Side-Chain Requirements of a Minibinder Against a GIY-YIG Nuclease Family Protein

The target was a GIY-YIG nuclease family protein from Methanomicrobiales, possibly a single domain of it.

Target sequence: MDKGIYTLVLESKGADIEIGALGNLTIPGGYLIYVGSALGPGGLGRISRHKTTAHDGRRPHWHIDYLLQHPSTRLIASVAAPTTERLECTLADLVGGPSIPGFGASDCRCRSHLFIRLDDPASELADIFSSIGLMATIRRY

The starting design was a helical minibinder of 65 residues: MKIIEKIIKELEKKLKKNPKIFKSAKEAISFFIKKYGLENYKGKKLIEQYLAYYYDYFSRKFLRR

Predicted structure:
Amino acid sequence: MDKGIYTLVLESKGADIEIGALGNLTIPGGYLIYVGSALGPGGLGRISRHKTTAHDGRRPHWHIDYLLQHPSTRLIASVAAPTTERLECTLADLVGGPSIPGFGASDCRCRSHLFIRLDDPASELADIFSSIGLMATIRRY
Amino acid sequence: MKIIEKIIKELEKKLKKNPKIFKSAKEAISFFIKKYGLENYKGKKLIEQYLAYYYDYFSRKFLRR
Repeated sequence: MDKGIYTLVLESKGADIEIGALGNLTIPGGYLIYVGSALGPGGLGRISRHKTTAHDGRRPHWHIDYLLQHPSTRLIASVAAPTTERLECTLADLVGGPSIPGFGASDCRCRSHLFIRLDDPASELADIFSSIGLMATIRRY
Repeated sequence: MKIIEKIIKELEKKLKKNPKIFKSAKEAISFFIKKYGLENYKGKKLIEQYLAYYYDYFSRKFLRR
């Protein structure tokens, strides 16, 4: 699979969720946007791994794994584009808005890679990818 | 438009005009719950959670710490 950057869209019923070392976090109902990069060997195939993690009950490794496996959330879409550039923090800055501090950002200057929305953000995300010259693919689940 | 969206827009407007109008997220939440009579509203918890997140976001946007 090509290398790239992506966002995951989760629908949330709302819950207090234990997120590894971040501890117990209040995750509101609505929609969540996770920003990720796929610059490693598997490229954008990492999105398929996220989908598998949500269903197979494996031990969580990443912050996003805890969220994907929790019964209060459901992965409903991804928005992704091929690129070899390190644009993850740029993308997170452009998504903006309310966020959950420290989520997925241990190796990054960004405050967070998990953002909160009242409405389904897929179209918003596609516009954001376009604003940085990337042709994104929306996949719904 | 849902009541939660109306409240979020009003919060943004107030904090943009005067970033110090509320002393805390808790004060902002209490203000809007009282203003709209939401003490027994079924969706009160969701509104409180979103107001807390949006208060933090708007405060940092309009006021440097």

The target site comprised strand residues Thr26, Ile116 and Arg117 and loop residues including Pro28, Gly29, Gly97 to Ile100, Arg111, Leu118 and Asp119. The binder met it with its third helix and part of its first. All structures and binding effects described here came from computation rather than experiment.

1. In the p.Tyr50His variant, predicted binding was far weaker than in the starting design, which remained the current lead. Binder Tyr50 had rested against target Pro28, Gly29, Ile116 and Leu118 and hydrogen-bonded to the backbone of Gly29 and Arg117. The variant could not be placed reliably, suggesting that the smaller ring did not replace these contacts in this setting.

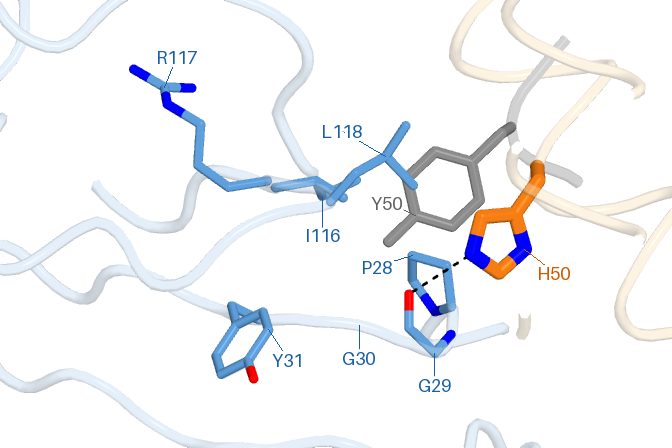
The p.Tyr50His edit near target Pro28, Gly29, Ile116 and Leu118, with the old side chain gray, the new one orange and target residues blue. Here and below, any dashes link polar atoms that lie close in one sampled model; the text follows the consensus of the predictions, so the two can differ.

2. Combining p.Glu5Gln, p.Leu46Ala, p.Tyr50Phe and p.Tyr54Phe greatly worsened modelled binding. Gln5 gained a hydrogen bond to target Asp119, and Phe54 reached target Leu118. However, Ala46 left target Gly29, and Phe50, lacking a hydroxyl, lost the backbone hydrogen bonds and its contact with target Pro28. These losses probably outweighed the gains.

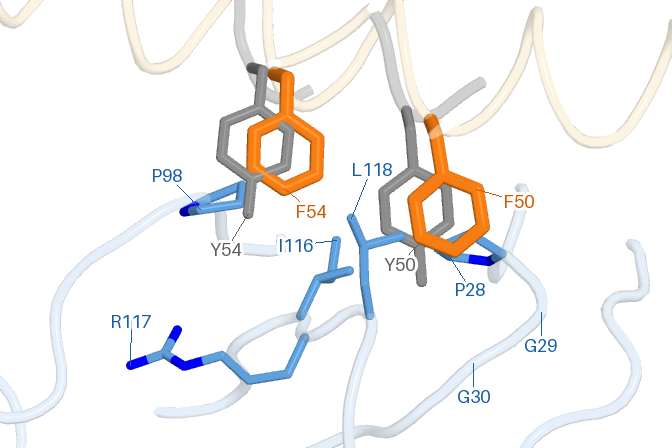
The p.Tyr50Phe and p.Tyr54Phe edits with target Pro28, Gly29, Pro98 and Leu118.

3. With p.Glu5Lys in place, the binder was predicted to bind better. Glu5 had held a negative charge near target Asp119, whereas Lys5 formed a salt bridge with it and lay against target Leu118. Exchanging repulsion for attraction was the likely benefit, and this variant became the current lead.

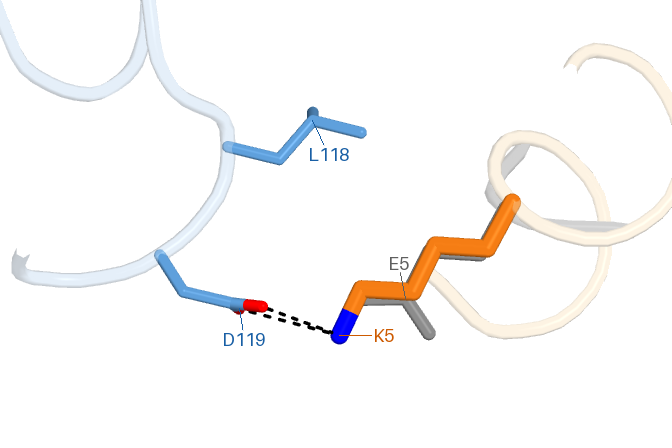
The p.Glu5Lys edit beside target Leu118 and Asp119.

4. The p.Gln49Ala variant engaged the target far less strongly in the model than the current lead did. Gln49 had covered target Thr26 and Pro28, and with alanine no dependable binding mode emerged. A methyl group was presumably too small for this patch.

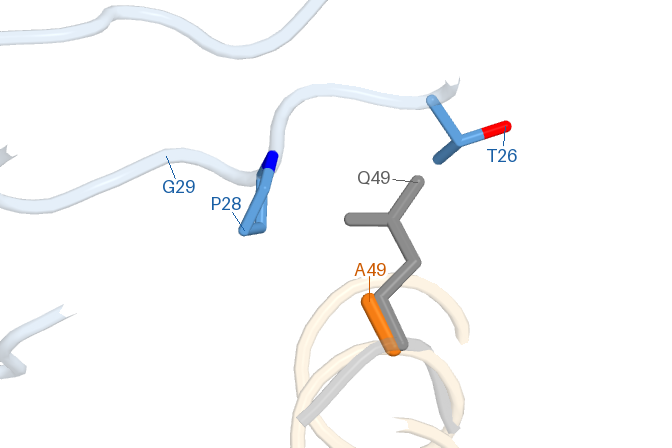
The p.Gln49Ala edit, laid onto the earlier design's pose, near target Thr26, Pro28 and Gly29.

5. According to the model, p.Gln49Ile, p.Tyr53Val, p.Tyr54Met and p.Arg60Gln together severely impaired recognition. Tyr53 had hydrogen-bonded to the backbone of target Thr26 and touched Pro28, Ile100 and Ile116, a reach that valine lacks. Its loss may have contributed, but the complex was too uncertain to apportion blame.

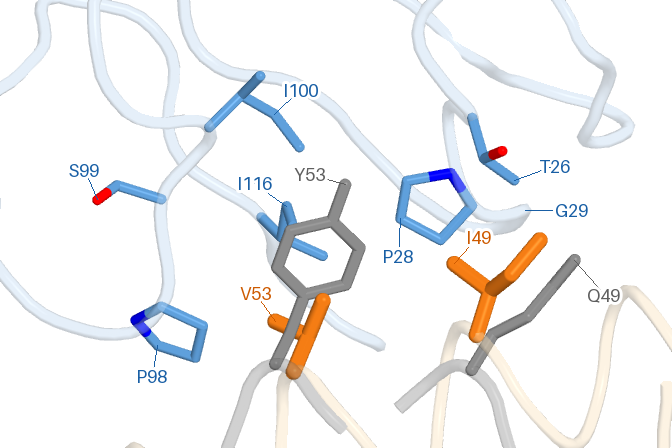
The p.Tyr53Val and p.Gln49Ile edits with target Thr26, Pro28, Ile100 and Ile116.

6. The set p.Ile4Asp, p.Gln49Lys, p.Tyr57Asn and p.Arg60Asn was a large predicted regression from the current lead. No trustworthy pose was found. Charges had been introduced opposite target Leu118 and Pro28, and the ring over target Gly97 and Pro98 removed, plausibly a poor match for these nonpolar surfaces.

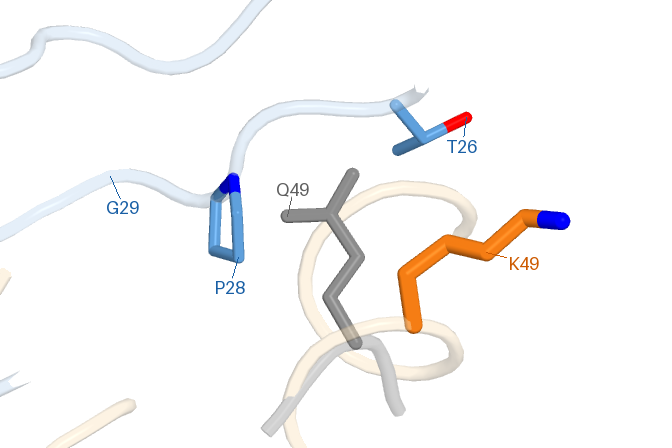
The p.Gln49Lys edit beside target Thr26, Pro28 and Gly29.

7. In the variant carrying p.Tyr50His, p.Tyr53Trp, p.Asp56Gly and p.Tyr57Ala, computed binding was much weaker. The binder adopted a different pose, with Trp53 on target Gly96 to Pro98 and His50 stripped of the backbone hydrogen bonds that tyrosine had made. Gly56 gave up the salt bridge to target Arg111, and Ala57 made no lasting contact.

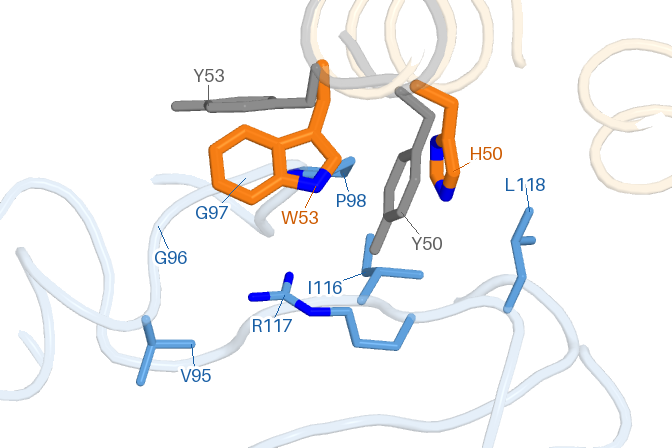
The p.Tyr50His and p.Tyr53Trp edits, with the old binder laid onto the new pose, near target Gly96, Pro98 and Leu118.

8. The single edit p.Tyr57Gln sharply worsened predicted binding. Tyr57 had lain over target Gly97 and Pro98, and glutamine left the binder without a convincing placement. Aromatic rings stack well on proline and exposed backbone, which a flexible amide probably could not imitate.

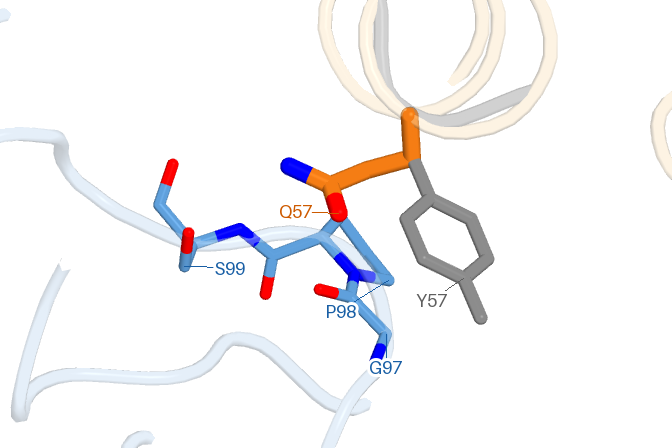
The p.Tyr57Gln edit, laid onto the earlier design's pose, near target Gly97, Pro98 and Ser99.

9. With p.Ile3Glu, p.Lys5Leu, p.Tyr41Phe and p.Leu46Gln in place, the binder was expected to bind far worse. Leu5 still touched target Leu118 but forfeited the salt bridge to Asp119, while Gln46 gained a hydrogen bond to the backbone of target Gly29. The lost charge pair may have mattered, although binder positions 3 and 41, outside the interface, could have acted through the fold.

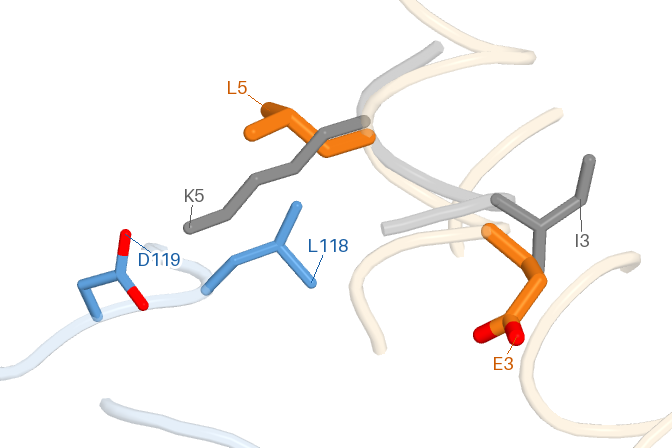
The p.Lys5Leu and p.Ile3Glu edits, shown with target Leu118 and Asp119.

10. The variant with p.Ile4Met, p.Gln49Arg, p.Tyr50Leu and p.Tyr57Ile engaged the target much less strongly in the model. Its position was unresolved. Leucine could not supply the hydrogen bonds of Tyr50, nor isoleucine the flat face of Tyr57, and either loss may have contributed.

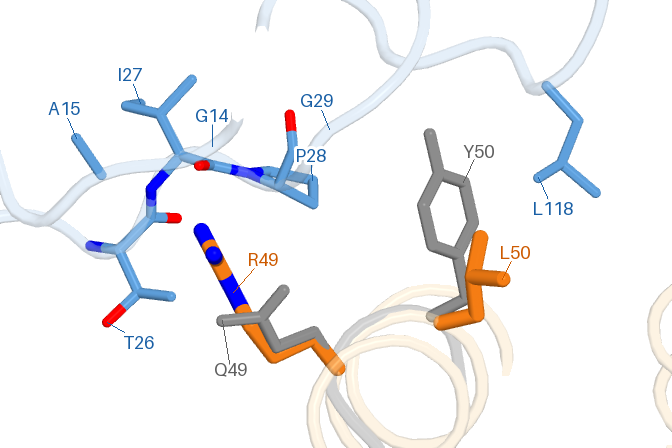
The p.Tyr50Leu and p.Gln49Arg edits, laid onto the earlier design's pose, near target Thr26, Pro28, Gly29 and Leu118.

11. By the model's account, p.Lys5Ser, p.Leu46Gly, p.Tyr53Met and p.Tyr54Thr greatly impaired recognition. No reliable complex emerged. The edits removed the charge facing target Asp119 and the rings against target Pro28 and Pro98, and glycine may also have loosened the binder's third helix.

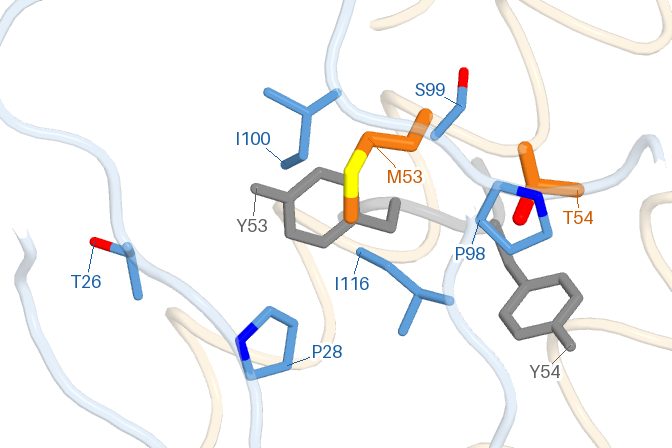
The p.Tyr53Met and p.Tyr54Thr edits with target Thr26, Pro28, Pro98 and Ile100.

12. Together, p.Gln49Asn, p.Tyr54Thr, p.Asp56Ala and p.Arg60Ala marked a steep predicted decline. Asn49 kept target Thr26 but lost Pro28, Thr54 only grazed target Pro98, and the salt bridge to target Arg111 disappeared. Binder Tyr50 also left target Pro28 and Gly29, gaining a hydrogen bond to the Leu118 backbone. Removing the like charge of binder Arg60 near target Arg111 evidently did not compensate.

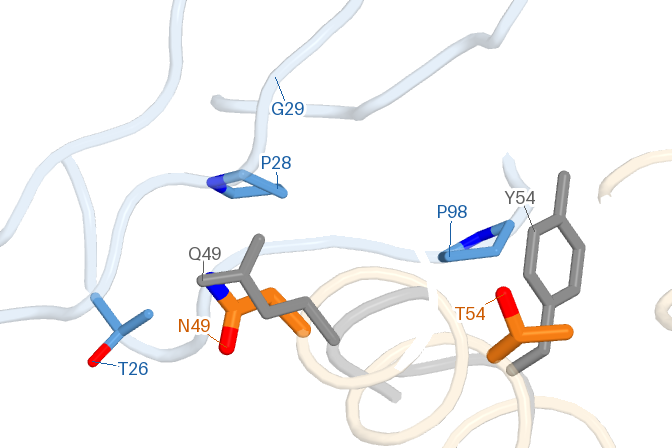
The p.Gln49Asn and p.Tyr54Thr edits near target Thr26, Pro28 and Pro98.

13. In the variant combining p.Gln49Met, p.Tyr50Trp, p.Tyr53Gln and p.Tyr57Ile, predicted binding was far weaker. The binder found no settled position. Tyrosines spanning the site from target Gly29 to Pro98 had been replaced at once, so their separate effects could not be read.

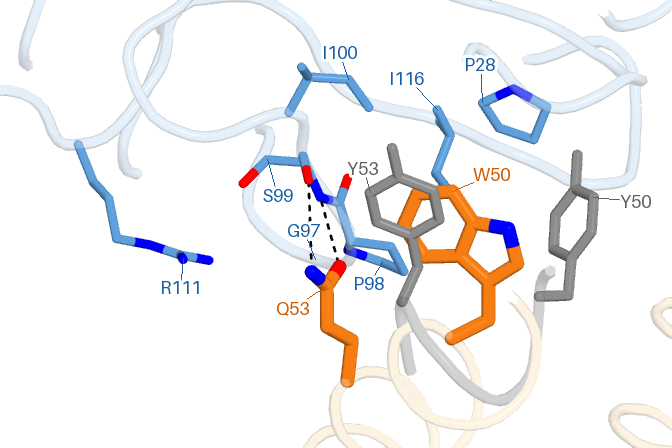
The p.Tyr50Trp and p.Tyr53Gln edits with target Pro28, Pro98, Ile100 and Ile116.

14. The combination of p.Met1Gln, p.Ala28Val, p.Tyr41Phe and p.Tyr54Phe worsened modelled binding, though less drastically. Gln1 lost the contact of Met1 with target Leu118, while Phe54 stayed on target Pro98. Binder positions 28 and 41 lay outside the interface, so the contacts offered only a partial explanation.

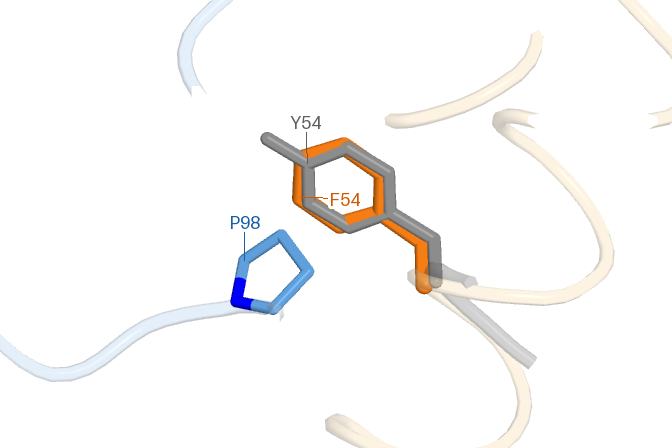
The p.Tyr54Phe edit beside target Pro98.

15. With p.Tyr57Met in place, the binder was predicted to bind far worse. The ring on target Gly97 and Pro98 was gone, and no credible pose remained. Since nonpolar methionine fared as poorly as glutamine, this position appeared to need aromatic shape more than hydrophobicity alone.

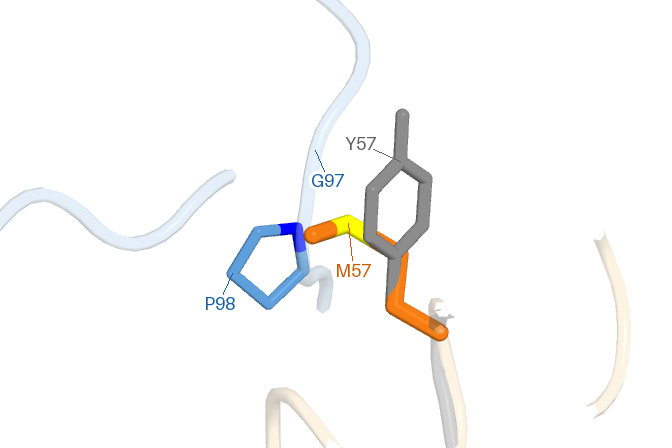
The p.Tyr57Met edit, laid onto the earlier design's pose, near target Gly97 and Pro98.

16. The variant with p.Ile4Val, p.Leu46Asn, p.Gln49Val and p.Tyr50His engaged the target more strongly in the model, and it became the current lead. Asn46 and His50 both hydrogen-bonded to the backbone of target Gly29, and Val49 preserved the contacts with target Thr26 and Pro28. His50 kept target Pro28 and Leu118 but gave up Ile116 and Arg117. Val4 scarcely reached target Leu118, which binder Ile8 and Tyr54 now touched. Because p.Tyr50His alone had been harmful in the starting design, its effect seemed to depend on the surrounding residues, and no single edit could be credited.

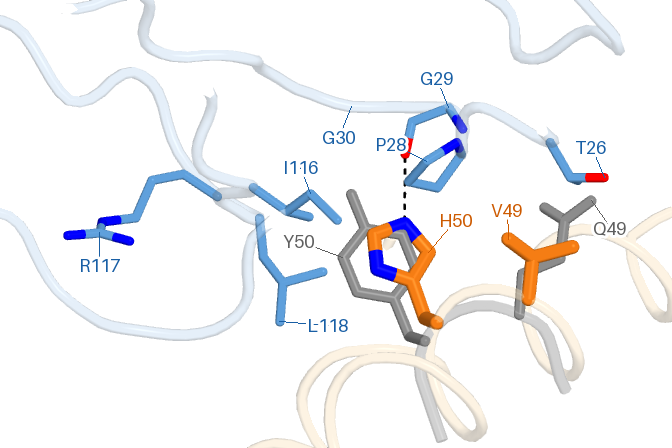
The p.Tyr50His and p.Gln49Val edits with target Thr26, Pro28, Gly29 and Leu118.

17. According to the model, p.Lys5Arg, p.Asn46Phe, p.Tyr53His and p.Tyr57Arg severely impaired recognition relative to the current lead. The binder could not be located with confidence. Arg5 retained a positive charge, so likelier causes were the loss of the Asn46 hydrogen bond to target Gly29 and the replacement of both tyrosines.

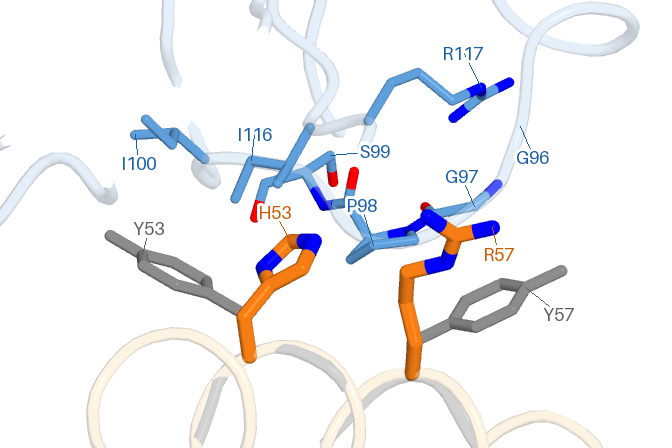
The p.Tyr53His and p.Tyr57Arg edits, laid onto the earlier design's pose, near target Gly97, Pro98, Ile100 and Ile116.

The best design overall was variant 16, which carried p.Glu5Lys together with p.Ile4Val, p.Leu46Asn, p.Gln49Val and p.Tyr50His. It was predicted to bind better than the starting design, with a confidently modelled interface.

Final sequence: MKIVKKIIKELEKKLKKNPKIFKSAKEAISFFIKKYGLENYKGKKNIEVHLAYYYDYFSRKFLRR

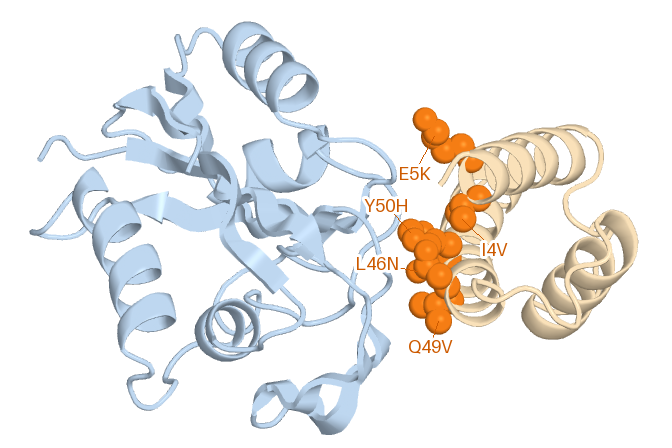
The whole final complex, with the target pale blue, the binder pale orange and side chains that differ from the start as orange spheres.

The predictions favored lysine at binder position 5, opposite target Asp119, and an aromatic ring at position 57, over target Gly97 and Pro98. They also favored enough bulk at position 49 to cover target Thr26 and Pro28, and a hydrogen-bonding ring at position 50 beside target Gly29. Histidine served there only in the design that also held Val4, Asn46 and Val49. Binder Tyr53, Tyr54 and Asp56, facing target Thr26, Pro98 and Arg111 respectively, seemed worth retaining, as did nonpolar cover for target Leu118, although these were altered only in combinations. The predictions argued against a negative charge near target Asp119, alanine at binder position 49, and nonaromatic replacements for binder Tyr57.